Q: The target is a RelE/ParE family toxin from a type II toxin-antitoxin system: MTYQVRYEREAQKALKKMDKFQAKVILNWIEKKLVGTDDPRRYGKGLTANKSGYWRYRVGAYRIIADISEQEVTILILSIGHRSEVYK

The starting nanobody, numbered sequentially along its chain, is: QVQLQESGGGLEQAGDSLRLSCAASGLTDIFIGDGWFRQAPGKEREFVAYITLFVGSTYYTNSVKGRFTISRDNAKNTVYLQMNSLKPEDTAVYYCARARFSNFIGSPEEYDYWGQGTQVTVSS

Backbone model:
């Protein structure tokens, strides 16, 4: 069972606005580590104690918030932000 | 805005080979991969091959596996489709397409940019 990755509009907007080099680093990491994975939680950590909550990945100074659906076998990238621009 | 231009189509005999090219130009957008589709008369546009931008992973529809090879030359900003052992059923207009954020590579709706197509005709 291998996961597909999809991007929500907010994540797409963030990638379009950020420095192109940083966007490529993030996209390369996602392609290498997440696309086609059989364990979407191998990296990162949950935002809650249970697995039904959102998942967080970190790539350099950026964080990626995702919704992992085992039913859809999909990692939905909800947002991507620089940690200095996000108060959490 | 990205513009895609296919070239290399033509008339071939069964068993022959042909290489299609897709040159990308214009404003550079972020993208994650490029693909080839084809459309025969009276049929829906169908997926042929796809290559990811960063890792270079390749995917093919079953009917072309072992015969077609997709590749990318980053220096030329060009994607190729090497078509070996051509068959009459490969006859179609071939389109290249670019995906900014699509991960459903077989769905034409998931691609943001399209070329105008190049005709490939294979006679028996």
């Amino acid at each position: 069972m291998t996961y597909q990755v999809r991007y929500e509009r907010e994540a797409q907007k963030a990638l379009k606005k950020m420095d192109k080099f940083q966007a490529k680093v993030i996209l390369n990491w996602i392609e290498k580590k997440l696309v086609g994975t059989d364990d979407p939680r191998r990296y990162g950590k949950g935002l809650t104690a249970n697995k039904s909550g959102y998942w967080r990945y970190r790539v350099g100074a950026y964080r990626i918030i995702a919704d992992i659906s085992e039913q859809e076998v999909t990692i939905l990238i909800l947002s991507i932000g620089h940690r200095s621009e996000v108060y959490k | 805005q990205v513009q895609l231009q296919e070239s290399g189509g033509g008339l071939e005999q069964a068993g022959d080979s042909l290489r299609l090219s897709c040159a990308a130009s214009g404003l550079t957008d972020i993208f994650i991969g490029d693909g080839w589709f084809r459309q025969a008369p009276g049929k829906e546009r169908e997926f042929v091959a796809y290559i990811t931008l960063f890792v270079g992973s390749t995917y093919y529809t079953n009917s072309v596996k072992g015969r077609f090879t997709i590749s990318r030359d980053n220096a030329k900003n060009t994607v190729y489709l090497q078509m070996n052992s051509l068959k009459p059923e490969d006859t179609a207009v071939y389109y290249c397409a670019r995906a900014r954020f699509s991960n459903f590579i077989g769905s034409p709706e998931e691609y943001d940019y399209w070329g105008q197509g190049t005709q490939v005709t294979v006679s028996s």

How does it sit?

A: The binder's CDR2 gathers around target Glu31: Thr52 hydrogen-bonds to it, as do the backbones of Phe54 and Val55. In CDR1, Ile32 touches target Leu27. In CDR3, Phe101 lies between a target strand and helix, while Glu110 forms a salt bridge with target Arg6. These structures, and every verdict on binding, are computed rather than measured. Each design is built on and compared with the best so far, the reference.

Q: Binder Phe101 contacts target Tyr7, Gln12, Leu15 and Lys16. True or false: F101M changes binding very little.

A: False; predicted binding deteriorates sharply. No reliable pose emerges, suggesting that flexible methionine cannot replace the flat ring.

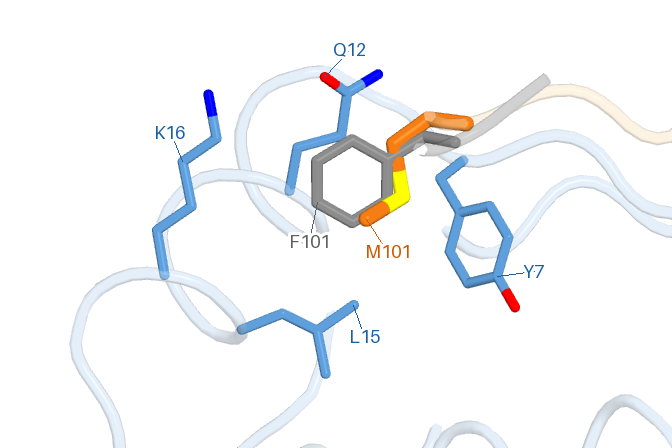
F101M, with the old side chain gray, the new one orange, and target Tyr7, Gln12, Leu15 and Lys16 blue. The close-ups each come from a single predicted structure, whose polar contacts are dashed; the discussion ignores those that don't recur across predictions.

Q: Binder Phe54 rests on target Lys24, Leu27, Asn28 and Glu31. Is F54T predicted to be the better binder?

A: No, predicted far worse, with no dependable placement. Threonine is probably too small to cover this helix face.

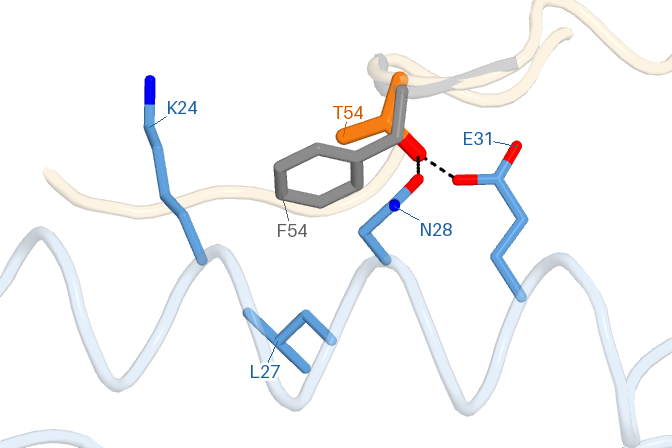
F54T with target Lys24, Leu27, Asn28 and Glu31.

Q: Binder Ser57, in CDR2, has no consistent contact. Would ordering S57I give me a better binder?

A: Yes, a better one is expected, and it becomes the reference. Ile57 reaches target Val35, in a loop, plausibly burying more nonpolar surface.

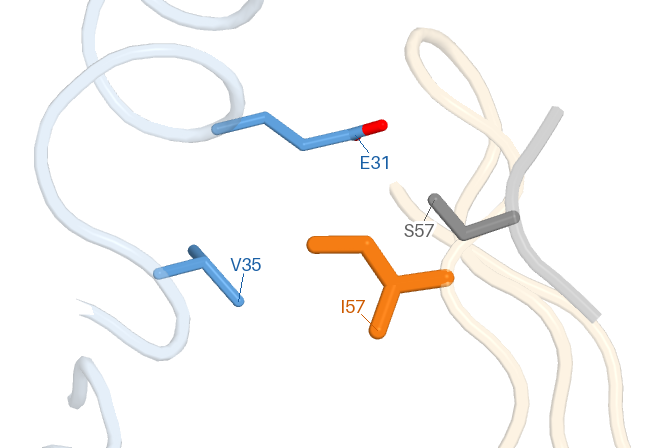
S57I with target Glu31 and Val35.

Q: Binder Thr52 touches and hydrogen-bonds to target Glu31. Quick check on T52V: gain, loss, or wash?

A: A large predicted loss, leaving the pose uncertain. Valine has threonine's shape without its hydroxyl, so the hydrogen bond probably matters.

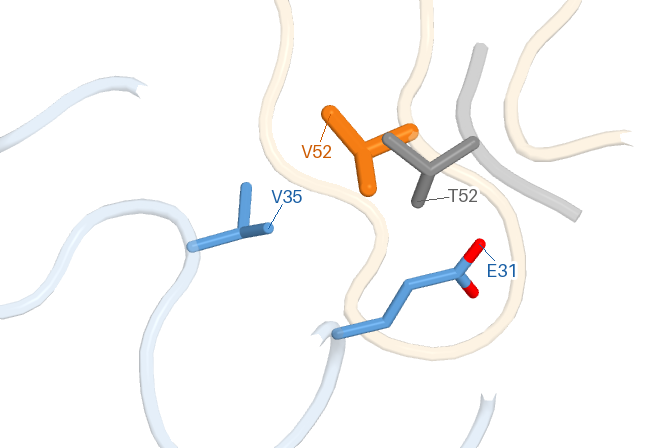
T52V with target Glu31 and Val35.

Q: True or false: T52P, replacing that same partner of target Glu31, makes little difference.

A: False; modelled binding falls steeply, without a credible pose. Proline lacks the hydroxyl too, and may distort the loop.

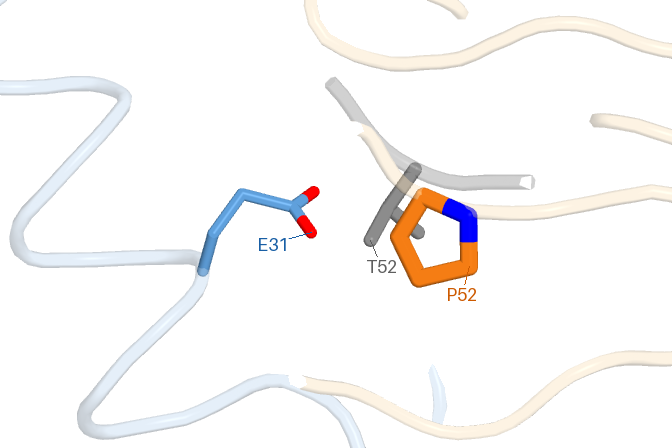
T52P with target Glu31.

Q: T52F with F54T changes two residues that hold target Glu31. Is the pair predicted to bind better?

A: No, predicted much worse, and its placement is unresolved. F54T already does this alone, so T52F's share is unknown.

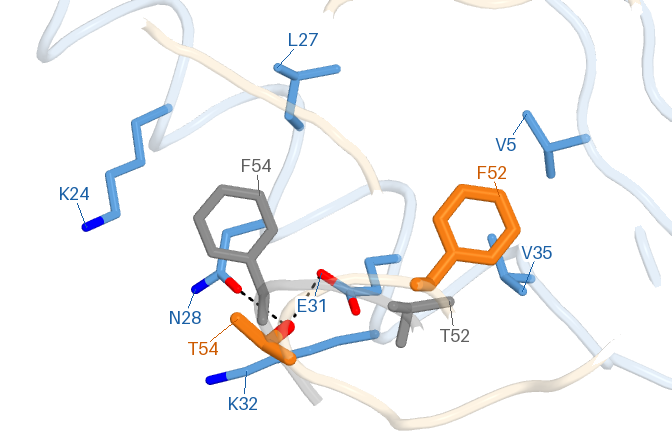
T52F and F54T with target Val5, Lys24, Leu27, Asn28, Glu31, Lys32 and Val35.

Q: Would F54H, putting another ring where Phe54 meets the target helix, give me a better binder?

A: No, a far worse one by prediction, with no settled pose. Histidine may be too small and polar here.

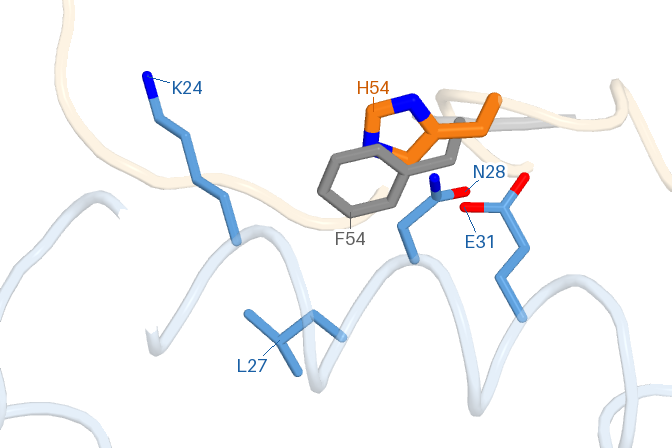
F54H with target Lys24, Leu27, Asn28 and Glu31.

Q: In the reference, CDR3's Asn103 touches target Arg6 and hydrogen-bonds to target Tyr7's backbone. N103D: gain, loss, or wash?

A: A predicted loss. Both interactions persist, so the contacts don't explain it.

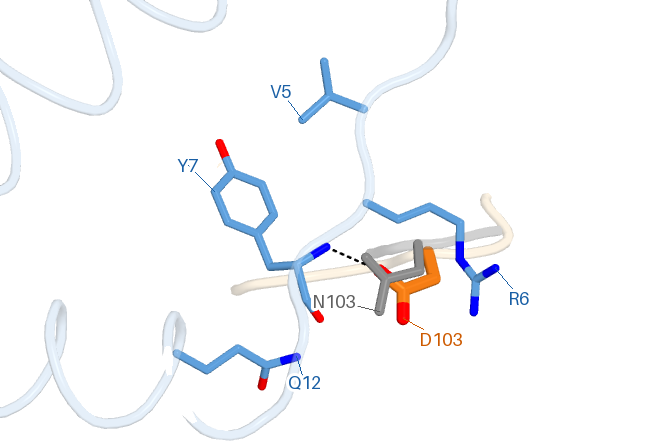
N103D with target Val5, Arg6, Tyr7 and Gln12.

Q: Binder Phe54 covers the target helix, and Phe104 leans on target Arg6. True or false: F54L with F104Q changes little.

A: False; computed binding deteriorates greatly, and no trustworthy pose remains. Losing either ring could be responsible.

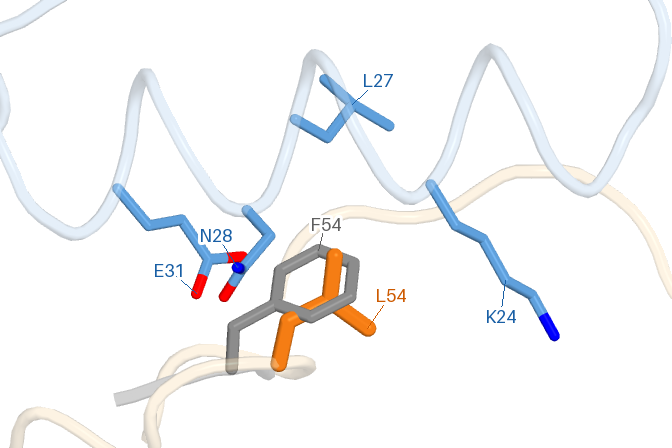
F54L with target Lys24, Leu27, Asn28 and Glu31.

Q: Binder Leu53 grazes target Glu31, and binder Ser102 grazes target Val5. Is L53Y with S102G predicted to be better?

A: Yes, predicted better, and both join the reference. Tyr53 still only brushes target Glu31, and Gly102 has no lasting contact. The contacts leave the gain unexplained, and neither mutation can take sole credit.

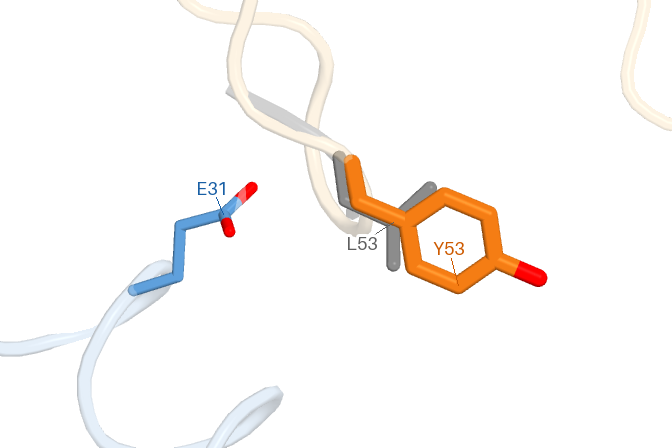
L53Y with target Glu31.

Q: Would ordering F54R, replacing the ring between target Lys24 and Glu31, give me a better binder?

A: No, a much worse one is expected. No convincing pose forms; a charged chain apparently cannot replace the ring's packing, even near a glutamate.

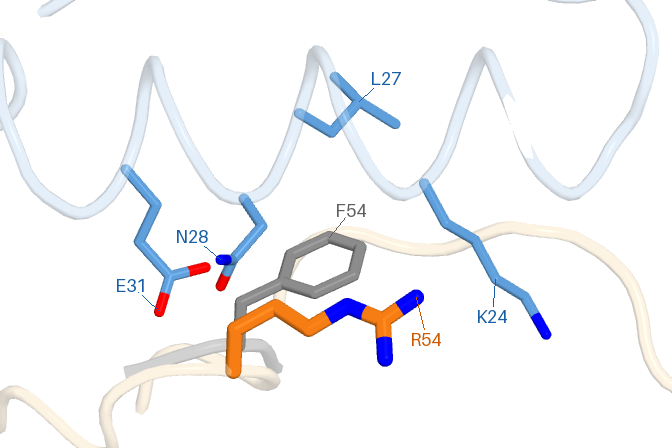
F54R with target Lys24, Leu27, Asn28 and Glu31.

Q: Binder Ile32 sits against target Leu27. I32V: gain, loss, or wash?

A: A predicted gain, carried into the reference. Val32 keeps that contact; the shorter chain may fit more comfortably, though the contacts show no cause.

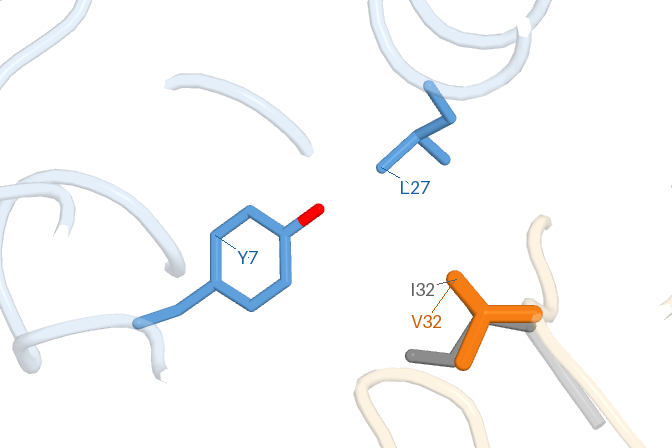
I32V with target Tyr7 and Leu27.

Q: True or false: F104Y, adding a hydroxyl to the ring on target Arg6, hardly affects binding.

A: False; predicted binding drops sharply. Tyr104 still meets target Arg6, but binder Asn103 loses its backbone hydrogen bond to that arginine, perhaps because the loop shifts.

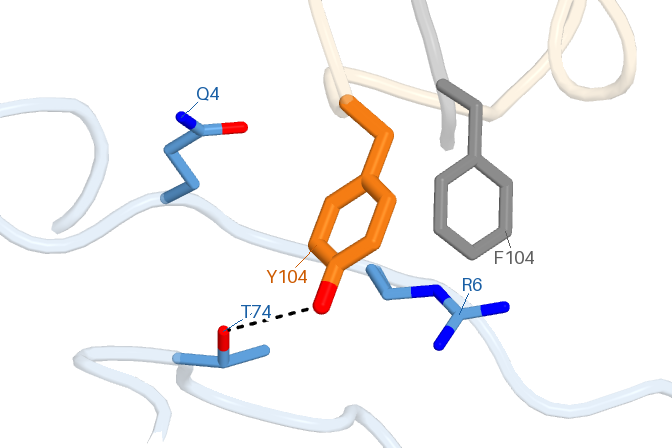
F104Y with target Gln4, Arg6 and Thr74.

Q: Binder Thr52 hydrogen-bonds to target Glu31. Is T52S predicted to be the better binder?

A: No, predicted far worse. That bond survives, but binder Ile57 leaves target Val35, and binder Asn103 loses its backbone bond to target Arg6. Threonine's methyl may help position the binder, making it necessary alongside the hydroxyl.

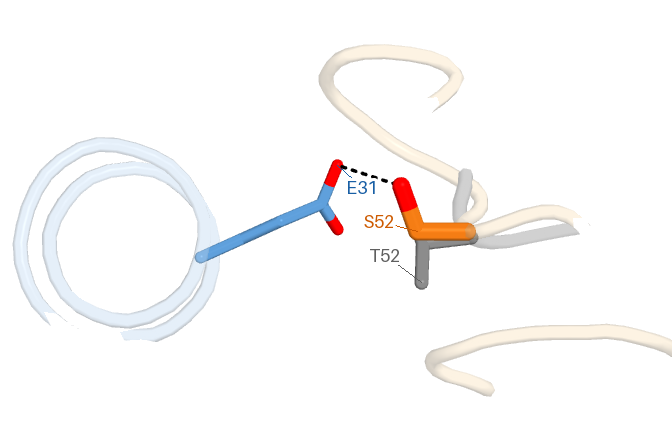
T52S with target Glu31.

Q: Would F104D, swapping the ring on target Arg6 for an acid, give me a better binder?

A: No, an equivalent one by prediction, so the reference keeps Phe104. Asp104 only skims the arginine. The ring seems dispensable, although charge attraction might offset the lost packing.

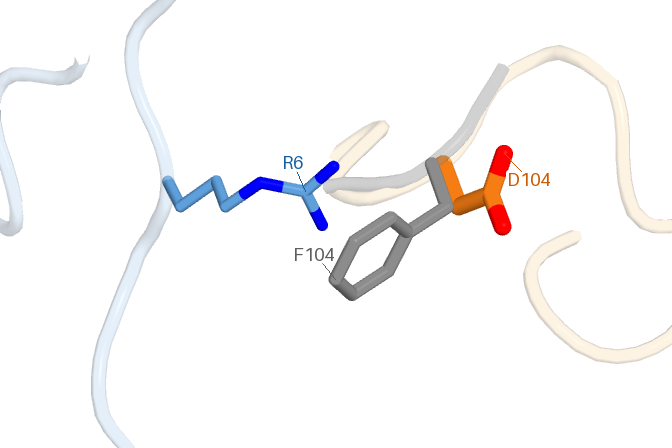
F104D with target Arg6.

Q: Binder Phe54 spans the target helix from Lys24 to Glu31, and binder Ile57 meets target Val35. F54Y with I57R: gain, loss, or wash?

A: A large computed loss. Tyr54 loses target Lys24 while keeping the other contacts, and Arg57 scarcely reaches target Val35. Either loss of packing could contribute.

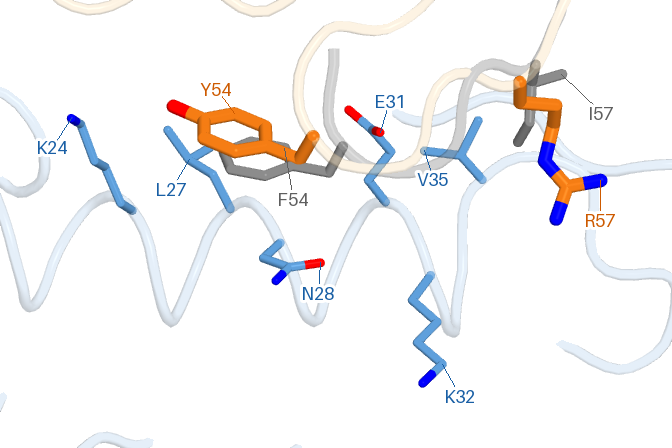
F54Y and I57R with target Lys24, Leu27, Asn28, Glu31, Lys32 and Val35.

Q: CDR1's Ile30 contacts target Leu15 and Leu27; binder Phe101 contacts target Tyr7, Gln12, Leu15 and Lys16. True or false: I30S with F101L changes little.

A: False; predicted binding is much weaker. Ser30 merely brushes target Lys20, Ala23, Lys24 and Leu27, Leu101 misses target Lys16, and binder Asn103 loses its backbone bond to target Arg6. Reduced hydrophobic packing is a likely cause, at either position or both.

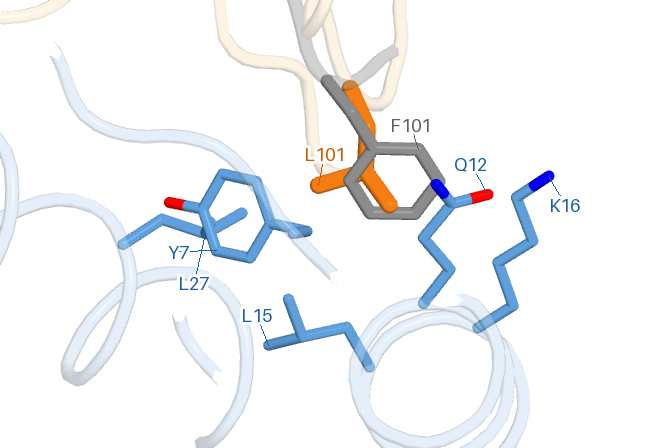
F101L with target Tyr7, Gln12, Leu15, Lys16 and Leu27.

Q: Binder Tyr53 lightly touches target Glu31. Is Y53V predicted to bind better?

A: No, predicted worse. Val53 makes the same glancing contact, so this position may act through loop shape instead.

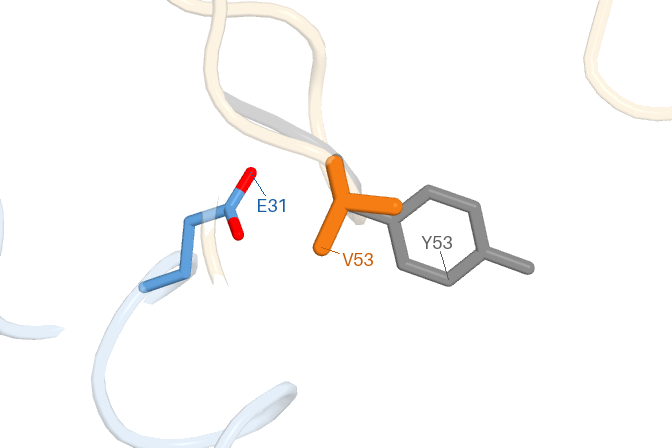
Y53V with target Glu31.

Q: Which design is best overall?

A: The one carrying I32V, L53Y, S57I and S102G, predicted to bind far better than the start, with a confidently modelled interface: QVQLQESGGGLEQAGDSLRLSCAASGLTDIFVGDGWFRQAPGKEREFVAYITYFVGITYYTNSVKGRFTISRDNAKNTVYLQMNSLKPEDTAVYYCARARFGNFIGSPEEYDYWGQGTQVTVSS

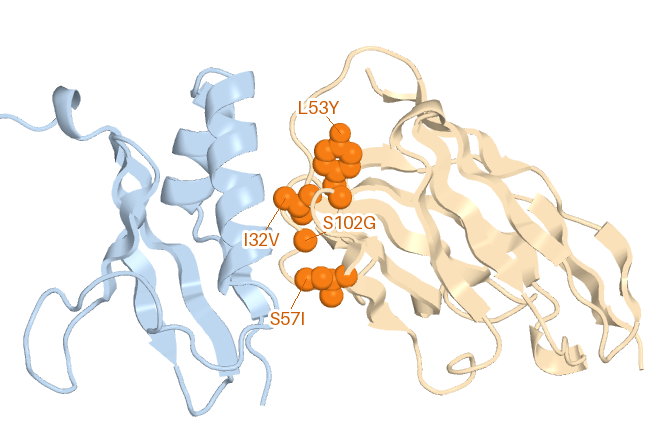
The final complex, with target pale blue, binder pale orange, and side chains that differ from the start as orange spheres.

Q: What does this target want from a binder?

A: The predictions favor phenylalanine at binder position 54, across the target helix, and at 101, against target Tyr7 and Leu15. They favor threonine at 52, holding target Glu31 together with the backbones of 54 and 55, and neutral Asn103 along the target strand. Aliphatic binder residues complete the interface: Ile30 and Val32 on target Leu27, and Ile57 on target Val35. Binder Tyr53 with Gly102 is favored despite little direct contact.

They argue against smaller, polar or charged replacements for Phe54, methionine at 101, valine at 53 and aspartate at 103. Even conservative swaps can be costly: position 52 accepts neither serine nor valine, and 104 tolerates aspartate but not tyrosine.